# Reading an antibody interface on a multi-ubiquitin domain protein

The target, a multi-ubiquitin domain-containing protein from Hyphomicrobiales: MSRSSLPPVAALLDRGKTMAEKHESKLIINKKEYEWPQRVITGTEIKVLANSPADWVVNEIVPGPGGDPEISNDQKVDLDQQSEPKGIKRFTTRKATTSPGAA

The starting binder, an antibody Fv: VH: EVQLVESGGGLVQPGGSLRLSCAASGFSLGYLILHWVRQAPGKGLEWVASIEISVGETSYADSVKGRFTISADTSKNTAYLQMNSLRAEDTAVYYCARLVISIGNLGARRIYWGQGTLVTVSS VL: DIQMTQSPSSLSASVGDRVTITCRASQSISDWLAWYQQKPGKAPKLLIYSASTLQSGVPSRFSGSRSGTDFTLTISSLQPEDFATYYCQQDDADPWTFGQGTKVEIK

Predicted starting complex, target first:
């Protein structure tokens, strides 16, 4: 059974060309710098952009003791949110942990 | 017009120290990832170190761990490579580099290299 | 670390020749492979990214292809300005790793 839930790269490229929108946001995924043509990105789009498998987990790296929250596939992240003065959000993608007891 | 300009290379004796600078213009380093790559005379390219500047996370090649330190001063828009306990095999041209991956240019991969600065470690 | 095995280490060719350079990755890197041209005293110049996409401003005689973990750079008709050293690079995983280089020399 294939992983048919991720959109193709062409769909991402279409979003980069929609309307006369001139917004470009920056983000970091797995220690690589990306530009994204929209203010908002989803967990699915993060994985497609990073060339990660559909069943991998996305986390946002945040400061502080609360741990790095998971970004679900349909969850929308505002890359330019005003409470984030830096303008650059940082993410990881990683293979899902399916075994009990992993720390 | 993104530019990276390295400086600080020169001749140094084994065991000595040198600090390289990578001055950025046309963009702010403050939230970005910068790499150092070196090339010994007549040899191939070797990645040396990187820094994720917003959080200060660094990574080093095994060949330089414990001897080199990468850092940045965002007020000067400049990254540094502090090289200590230099050896003859550290002789190389040192480049700083920045990679940007953009979907808006149909997956364009932009990489910016400086012109390089030569470090010679010799008696 | 991902190892990039590039071959040949050098070759001699004449203007007009077809030149082929290969890189093999030690594990899957998808299409995250770039090809660079470097001339003495200069920084590397990006030719091909994402295995097969030609960088803007690079002549169409350059092309790249992938078969699994095997990657190929082809120069269809070598020109005088193409005598240089060529490198492949992966950035699928940190650290960046490079092939050892292929020096293309005048026969």
């Amino acid at each position: 059974m294939s992983r048919s839930s991720l959109p193709p790269v062409a769909a991402l490229l279409d979003r980069g060309k929609t309307m006369a929108e001139k917004h470009e946001s920056k983000l970091i995924i797995n220690k690589k710098e990306y530009e994204w043509p929209q203010r908002v990105i989803t967990g699915t789009e993060i994985k497609v952009l990073a060339n990660s498998p559909a069943d991998w987990v996305v986390n946002e790296i945040v400061p502080g003791p609360g741990g790095d929250p998971e970004i679900s596939n349909d969850q929308k992240v505002d890359l330019d949110q005003q409470s984030e003065p830096k303008g650059i959000k940082r993410f990881t993608t990683r293979k899902a942990t399916t075994s009990p007891g992993a720390a | 017009e993104v530019q990276l300009v390295e400086s600080g290379g020169g001749l140094v004796q084994p065991g000595g120290s040198l600090r390289l600078s990578c001055a950025a213009s046309g963009f702010s380093l403050g939230y970005l990832i910068l790499h150092w790559v070196r090339q010994a005379p007549g040899k191939g390219l070797e990645w040396v170190a990187s820094i994720e500047i917003s959080v200060g996370e660094t990574s080093y090649a095994d060949s330089v761990k414990g001897r080199f330190t990468i850092s940045a001063d965002t007020s000067k828009n400049t990254a540094y490579l502090q090289m200590n306990s230099l050896r003859a095999e550290d002789t190389a041209v040192y480049y700083c580099a920045r990679l940007v991956i953009s979907i808006g240019n149909l997956g364009a991969r932009r990489i910016y290299w400086g012109q390089g600065t030569l470090v010679t470690v010799s008696s | 670390d991902i190892q990039m095995t590039q071959s040949p280490s050098s070759l001699s060719a004449s203007v007009g020749d077809r030149v082929t350079i290969t890189c093999r990755a030690s594990q899957s890197i998808s299409d995250w492979l770039a090809w660079y041209q470097q001339k003495p005293g200069k920084a590397p110049k990006l030719l091909i990214y994402s295995a097969s996409t030609l960088q803007s401003g690079v002549p169409s005689r350059f092309s790249g292809s992938r078969s699994g973990t095997d990657f190929t750079l082809t120069i269809s008709s070598l020109q005088p300005e193409d005598f240089a050293t060529y490198y492949c690079q992966q950035d699928d995983a940190d650290p960046w790793t490079f092939g050892q280089g292929t020096k293309v020399e005048i026969k």

Binder residues carry HC (heavy chain) or LC (light chain), and unprefixed residues belong to the target. Numbering runs sequentially along each chain. Every structure, gain, loss and tie described here is computed rather than measured.

The site centers on the target strand from Lys32 to Trp36, against which CDR-H3 lies backbone to backbone. CDR-H1 and CDR-H2 reach Ile28, Lys86, Ile88 and Arg90, while the light chain meets Lys32 and Asn51. Each round makes substitutions in the template, the best design so far.

## Round 1

True or false: with HC Leu34Ile, HC Ser102Ile and LC Ser30Thr, the binder no longer binds as well as the template.

Prediction: False; it binds about as well, and the template stays.

In CDR-H3, HC Ile102 still lies against Glu35 but cannot make serine's hydrogen bond. HC Arg110 loses its salt bridge to Glu35, while HC Ile103 gains a backbone hydrogen bond there and HC Ser59 bonds to Lys31. These shifts may cancel. HC position 34 (CDR-H1) stays clear of the target, and LC position 30 (CDR-L1) only grazes Asn51.

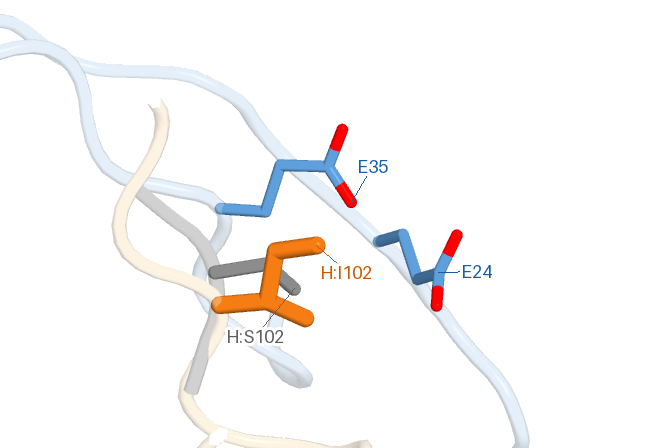
HC Ser102Ile near Glu24 and Glu35, with the old side chain gray, the new one orange and target residues blue. In every panel, a dashed line is a polar contact in that particular model; the text goes by what most predictions agree on, which may be fewer bonds.

## Round 2

What do HC Ser54Ile, HC Leu99Arg and HC Ile101Leu do to the strength of the complex?

Prediction: They weaken it greatly and are discarded.

The variant cannot be placed reliably on the target, so its contacts are unknown. In the template, HC Ser54 (CDR-H2) and HC Leu99 (CDR-H3) are peripheral, whereas HC Ile101 rests on Lys32 and Tyr34 and pairs its backbone with Glu33 and Glu35. Disturbing that pairing is a plausible cause, but no substitution is isolated.

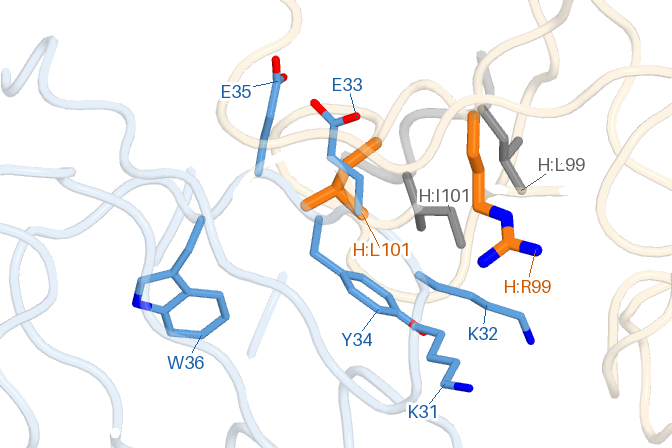
HC Ile101Leu and HC Leu99Arg, laid onto the template's pose beside Lys31 through Trp36.

## Round 3

In brief, what is the expected effect of HC Glu57Asp, HC Ile103Val and LC Ala93Thr on binding?

Prediction: No notable effect is expected, and the template stays.

HC Asp57 in CDR-H2 forms a salt bridge with Lys31, which glutamate only brushed. In CDR-H3, HC Val103 keeps isoleucine's contact with Trp36 and exchanges Pro37 for Leu13 and Leu49, so its surroundings remain hydrophobic. LC position 93 in CDR-L3 engages nothing steadily with either side chain.

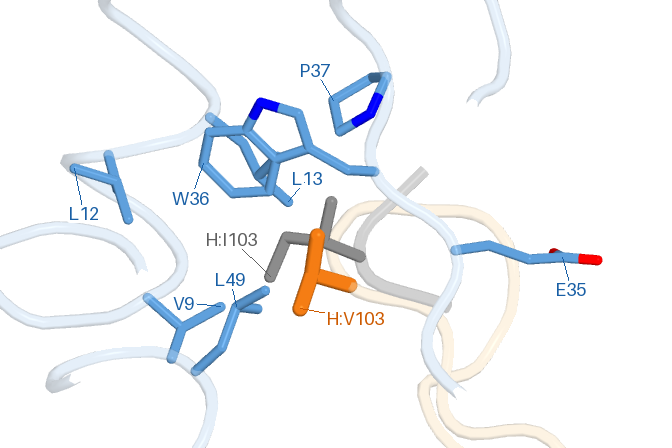
HC Ile103Val among Leu13, Trp36, Pro37 and Leu49.

## Round 4

Pick the right word for the HC Leu99Phe variant's binding: stronger or weaker?

Prediction: Neither; it is about equal and is not kept.

Leucine and phenylalanine alike merely skim Glu33 from this CDR-H3 position. The ring apparently finds no extra target surface to cover.

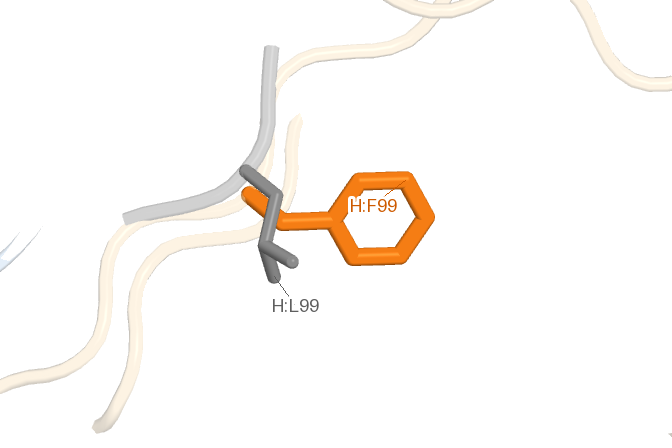
HC Leu99Phe, with no target residue close enough to draw.

## Round 5

Does the HC Ser59Asp variant retain less affinity than the template?

Prediction: No, it retains about the same, and the template stays.

Neither side chain makes a lasting target contact from this spot in CDR-H2. Lys31 is nearby, but the new negative charge forms no steady salt bridge with it.

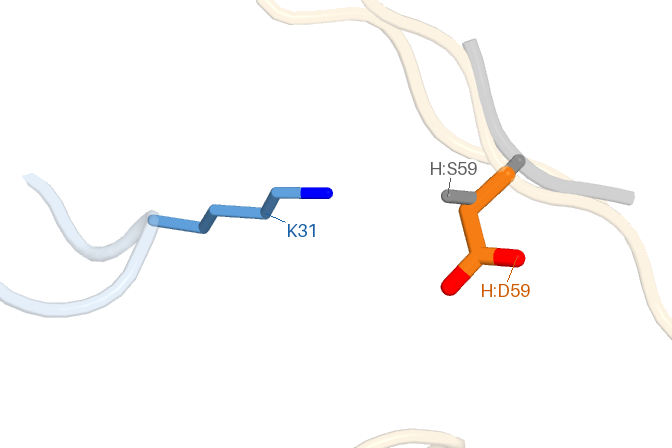
HC Ser59Asp near Lys31.

## Round 6

Do HC Leu32Lys, HC Ile103Val and LC Ser30Thr make this binder stickier?

Prediction: Yes, stickier. This variant becomes the template.

In CDR-H1, HC Lys32 gives up leucine's contact with Ile88 but stays against the oppositely charged Glu33, and neighboring HC Ile33 gains a backbone hydrogen bond to that glutamate. HC Val103 adds Leu13 and Leu49 to its contacts with Trp36 and Pro37. LC Thr30 now hydrogen-bonds to Asn51. The valine and threonine each appeared in an earlier tie, so the lysine or the combination may be responsible.

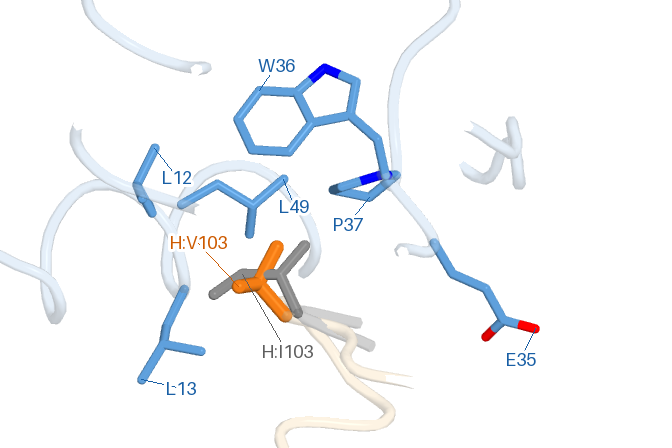
HC Ile103Val beside Leu13, Trp36, Pro37 and Leu49.

## Round 7

True or false: with HC Gly107Ile, the binder no longer binds as well as the template.

Prediction: False; it binds better now and becomes the template.

Glycine offers the target nothing at this CDR-H3 position, whereas isoleucine reaches the hydrophobic Val9. Glu35 also gains hydrogen bonds with HC Ser102 and the backbone of HC Val103. Replacing a flexible glycine may steady the loop as well as add packing.

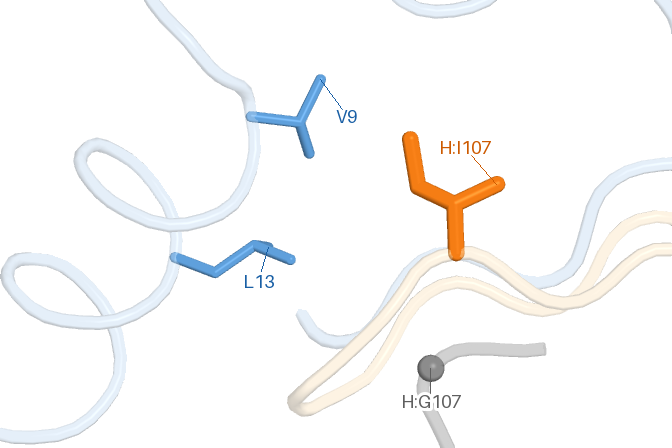
HC Gly107Ile near Val9 and Leu13.

## Round 8

What does HC Arg98Thr do to the strength of the complex?

Prediction: It weakens it greatly and is discarded.

From the base of CDR-H3, arginine forms a salt bridge with Glu33. Short, neutral threonine makes no steady contact, and HC Ile33 loses its backbone hydrogen bond to Glu33 too. HC Lys32 takes up a salt bridge with that glutamate, but apparently cannot replace the arginine.

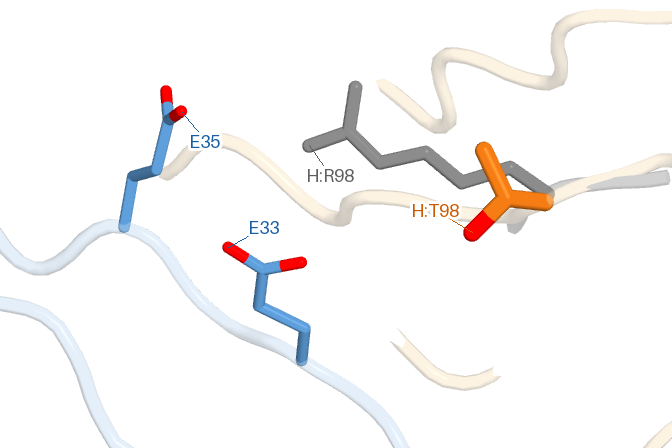
HC Arg98Thr near Glu33 and Glu35.

## Round 9

A short answer, please: what is the expected effect of HC Ser102Ile on binding?

Prediction: It is expected to enhance binding, and it joins the template.

Serine's hydrogen bond to Glu35 gives way to packing against the same residue. Isoleucine is branched at its beta carbon and favors an extended backbone, which may suit this strand-like stretch of CDR-H3. The same substitution was part of the tie in round 1, so its benefit seems to depend on the surrounding sequence.

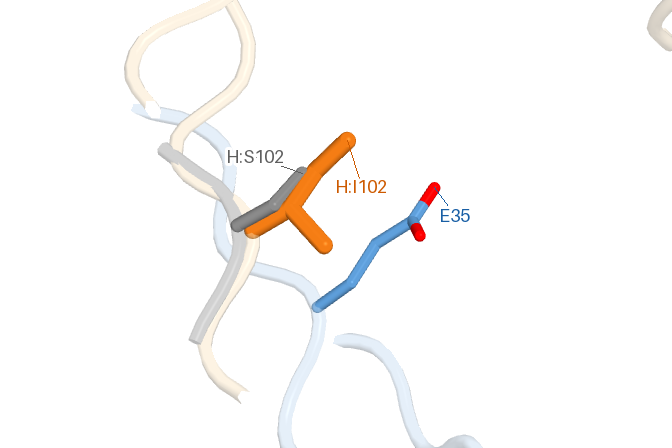
HC Ser102Ile beside Glu35.

## Round 10

Which word fits the HC Arg110Lys variant's binding: stronger or weaker?

Prediction: Neither; it is about equal, and the template stays.

This CDR-H3 arginine bridged to Glu35 in the starting design but has no steady partner in the template, nor does lysine. Elsewhere, HC Glu52 stops packing against Arg90, at no evident cost.

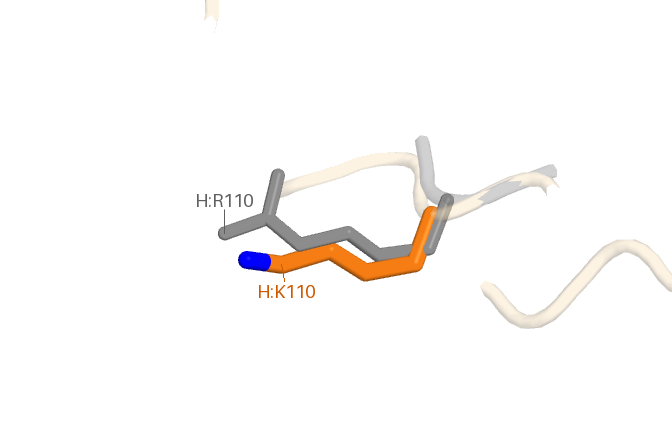
HC Arg110Lys, with no target residue near enough to show.

## Round 11

Does the variant with HC Ile33Val, HC Ile107Asp and LC Asp31Pro retain less affinity than the template?

Prediction: Yes, far less, and it is discarded.

In CDR-H1, the shorter HC Val33 holds Ile28 and Glu33 but loses Lys31 and Lys32. HC Asp107 puts a charge where isoleucine met Val9 and scarcely touches it. In CDR-L1, LC Pro31 loses aspartate's faint contact with Asn51, and the LC Thr30 hydrogen bond disappears. CDR-H2 shifts from Ile28 and Arg90 toward Lys31 and Lys86. Any of these changes could contribute.

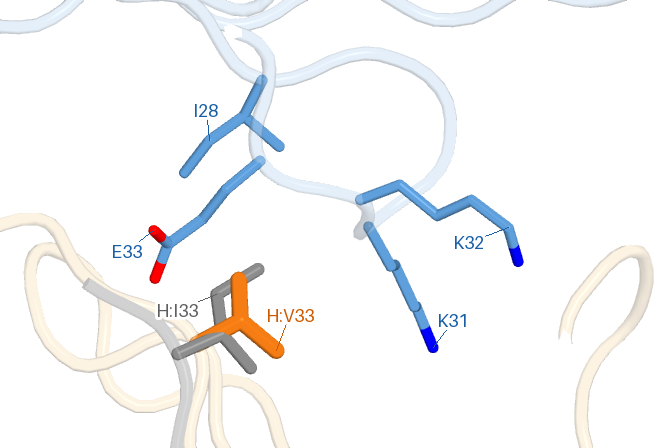
HC Ile33Val among Ile28, Lys31, Lys32 and Glu33.

## Round 12

Do HC Ile101Leu, HC Ile102Arg and LC Trp32Tyr make this binder stickier?

Prediction: No, much less sticky. The template stays.

HC Leu101 keeps isoleucine's contacts, and HC Arg102 lies against Glu35 without forming a salt bridge. In CDR-L1, LC Tyr32 loses tryptophan's contact with Lys32, keeps Asn51 and hydrogen-bonds to the backbone of Leu49. These modest changes do not explain so large a drop. Losing beta branching at adjacent CDR-H3 positions is one possibility.

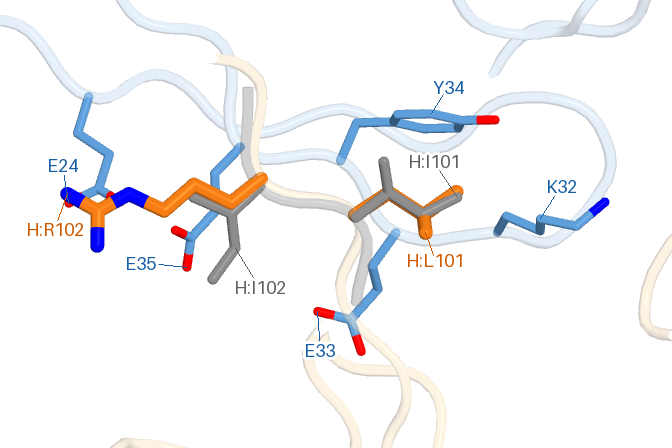
HC Ile101Leu and HC Ile102Arg along Lys32, Glu33, Tyr34 and Glu35.

## Round 13

True or false: with HC Tyr31Ile, HC Ser54Tyr and HC Ile101Leu, the binder no longer binds as well as the template.

Prediction: True, it binds less well and is not kept.

In CDR-H1, HC Ile31 touches Lys26 and Ile88 but lacks tyrosine's hydrogen bond to the Lys86 backbone. HC Tyr54, far larger than serine, covers Pro85 through Ile88 and bonds to the Pro85 backbone. HC Ile107 gains Leu49, but HC Ile33 lets go of Glu33 and HC Glu52 of Ile28. HC Leu101 again preserves its contacts. Every variant carrying it fares worse, though it is never tested alone.

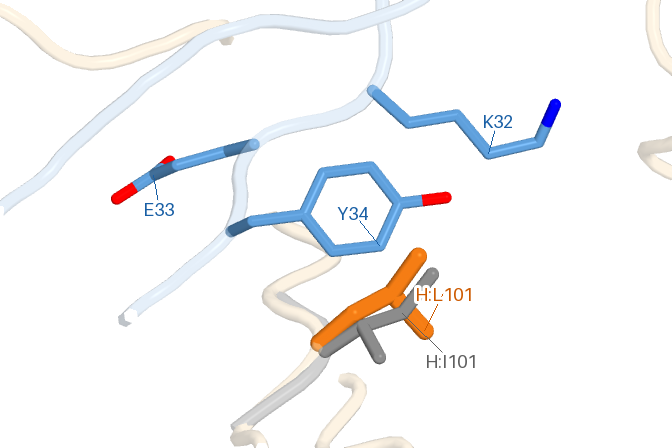
HC Ile101Leu beside Lys32, Glu33 and Tyr34.

## Round 14

What does HC Val103Leu do to the strength of the complex?

Prediction: It weakens it greatly and is discarded.

Leucine keeps Trp36 and Pro37 and reaches Leu12 and Leu13, but loses Leu49 and the backbone hydrogen bond with Glu35. The similarly sized isoleucine was tolerated here, so shape probably matters more than bulk: valine and isoleucine are beta-branched, and leucine is not.

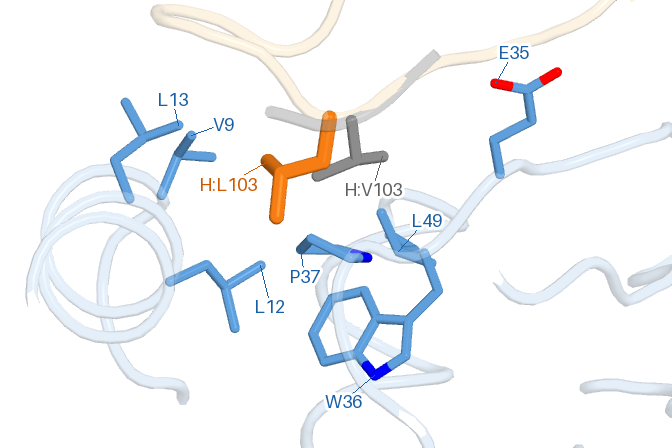
HC Val103Leu among Leu12, Leu13, Glu35, Trp36, Pro37 and Leu49.

## Round 15

Briefly, what is the expected effect of LC Asp92Tyr on binding?

Prediction: It is expected to enhance binding, and it joins the template.

Both side chains only graze Lys32 from CDR-L3, so the contacts do not explain the gain. An indirect effect on loop shape or local charge is possible.

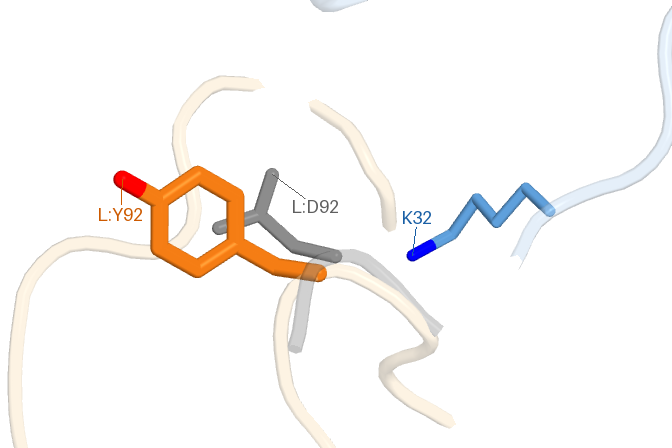
LC Asp92Tyr near Lys32.

## Round 16

Stronger or weaker: how does the variant with HC Val103Ala, LC Asp31Ala and LC Asp94Ser bind?

Prediction: Weaker, and the template stays.

HC Ala103 retains the backbone bond with Glu35 and touches Trp36, but no longer reaches Pro37. LC position 31 still skims Asn51, LC Ser94 in CDR-L3 loses aspartate's faint contact with Lys31, and HC Glu52 leaves Ile28. Thinner hydrophobic packing is a plausible cause, though the removal of negative charges may also count.

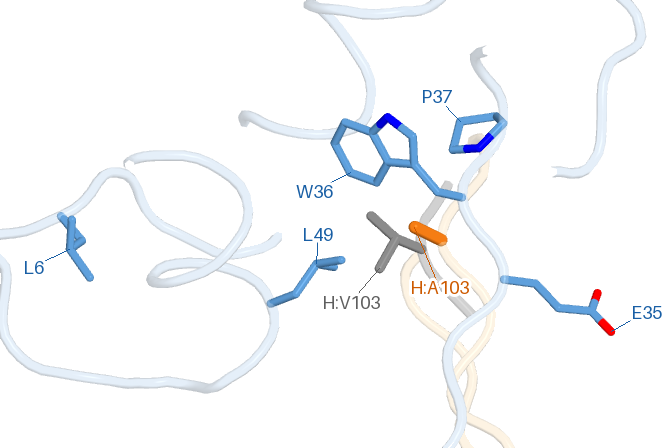
HC Val103Ala near Glu35, Trp36 and Pro37.

## Round 17

Does the HC Glu57Asp variant retain less affinity than the template?

Prediction: No, it retains about the same, and the template stays.

Glutamate here forms a salt bridge with Arg90, while the shorter aspartate pairs with Lys31. Exchanging one positive partner for another appears to be an even trade.

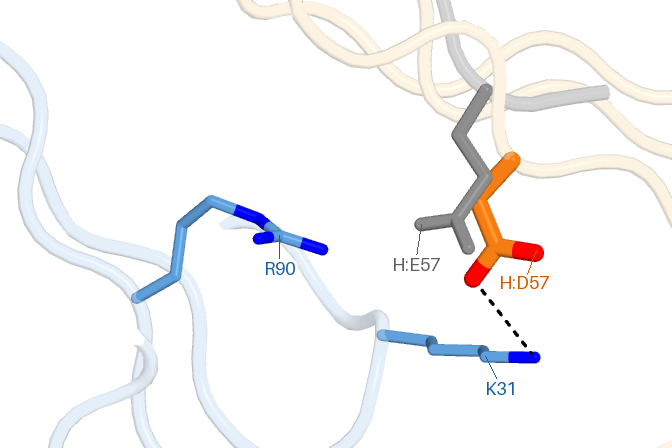
HC Glu57Asp with Lys31 and Arg90.

## What the predictions favor

The best design, from round 15, is predicted to bind far better than the start, with a confidently modelled interface. It carries HC Leu32Lys, HC Ser102Ile, HC Ile103Val, HC Gly107Ile, LC Ser30Thr and LC Asp92Tyr.

Its sequence: VH: EVQLVESGGGLVQPGGSLRLSCAASGFSLGYKILHWVRQAPGKGLEWVASIEISVGETSYADSVKGRFTISADTSKNTAYLQMNSLRAEDTAVYYCARLVIIVGNLIARRIYWGQGTLVTVSS VL: DIQMTQSPSSLSASVGDRVTITCRASQSITDWLAWYQQKPGKAPKLLIYSASTLQSGVPSRFSGSRSGTDFTLTISSLQPEDFATYYCQQDYADPWTFGQGTKVEIK

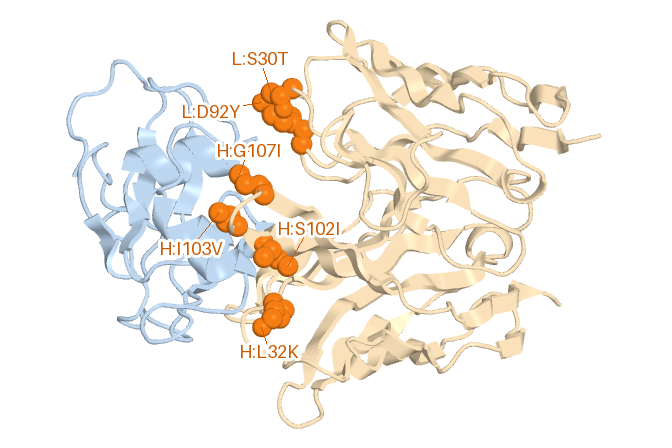
The final complex, with the target pale blue, the binder pale orange and side chains that differ from the start as orange spheres.

The predictions favor a CDR-H3 that pairs its backbone with Glu33 and Glu35 and carries beta-branched hydrophobic residues: HC Ile101 against Lys32 and Tyr34, HC Ile102 against Glu35, and HC Val103 against Trp36 and Pro37. They also favor HC Arg98 as the positive partner for Glu33, isoleucine over glycine at HC 107, although its Val9 contact does not persist in the final model, and tyrosine at LC 92 for unclear reasons.

Around this core, with less direct evidence, HC Tyr31 meets Lys86, HC Lys32 meets Glu33, HC Ile33 covers Ile28 and the central strand, and acidic HC Glu52 and HC Glu57 face Arg90. LC Thr30 and LC Trp32 hold Asn51, while LC Asp91 bonds to Lys32.

The clearest changes to avoid are threonine at HC 98 and leucine at HC 103. Leucine at HC 101, alanine at HC 103, valine at HC 33 and charged residues at HC 102 or HC 107 are suspect, but appear only alongside other substitutions. The single substitutions tried at HC 57, 59, 99 and 110 make little predicted difference.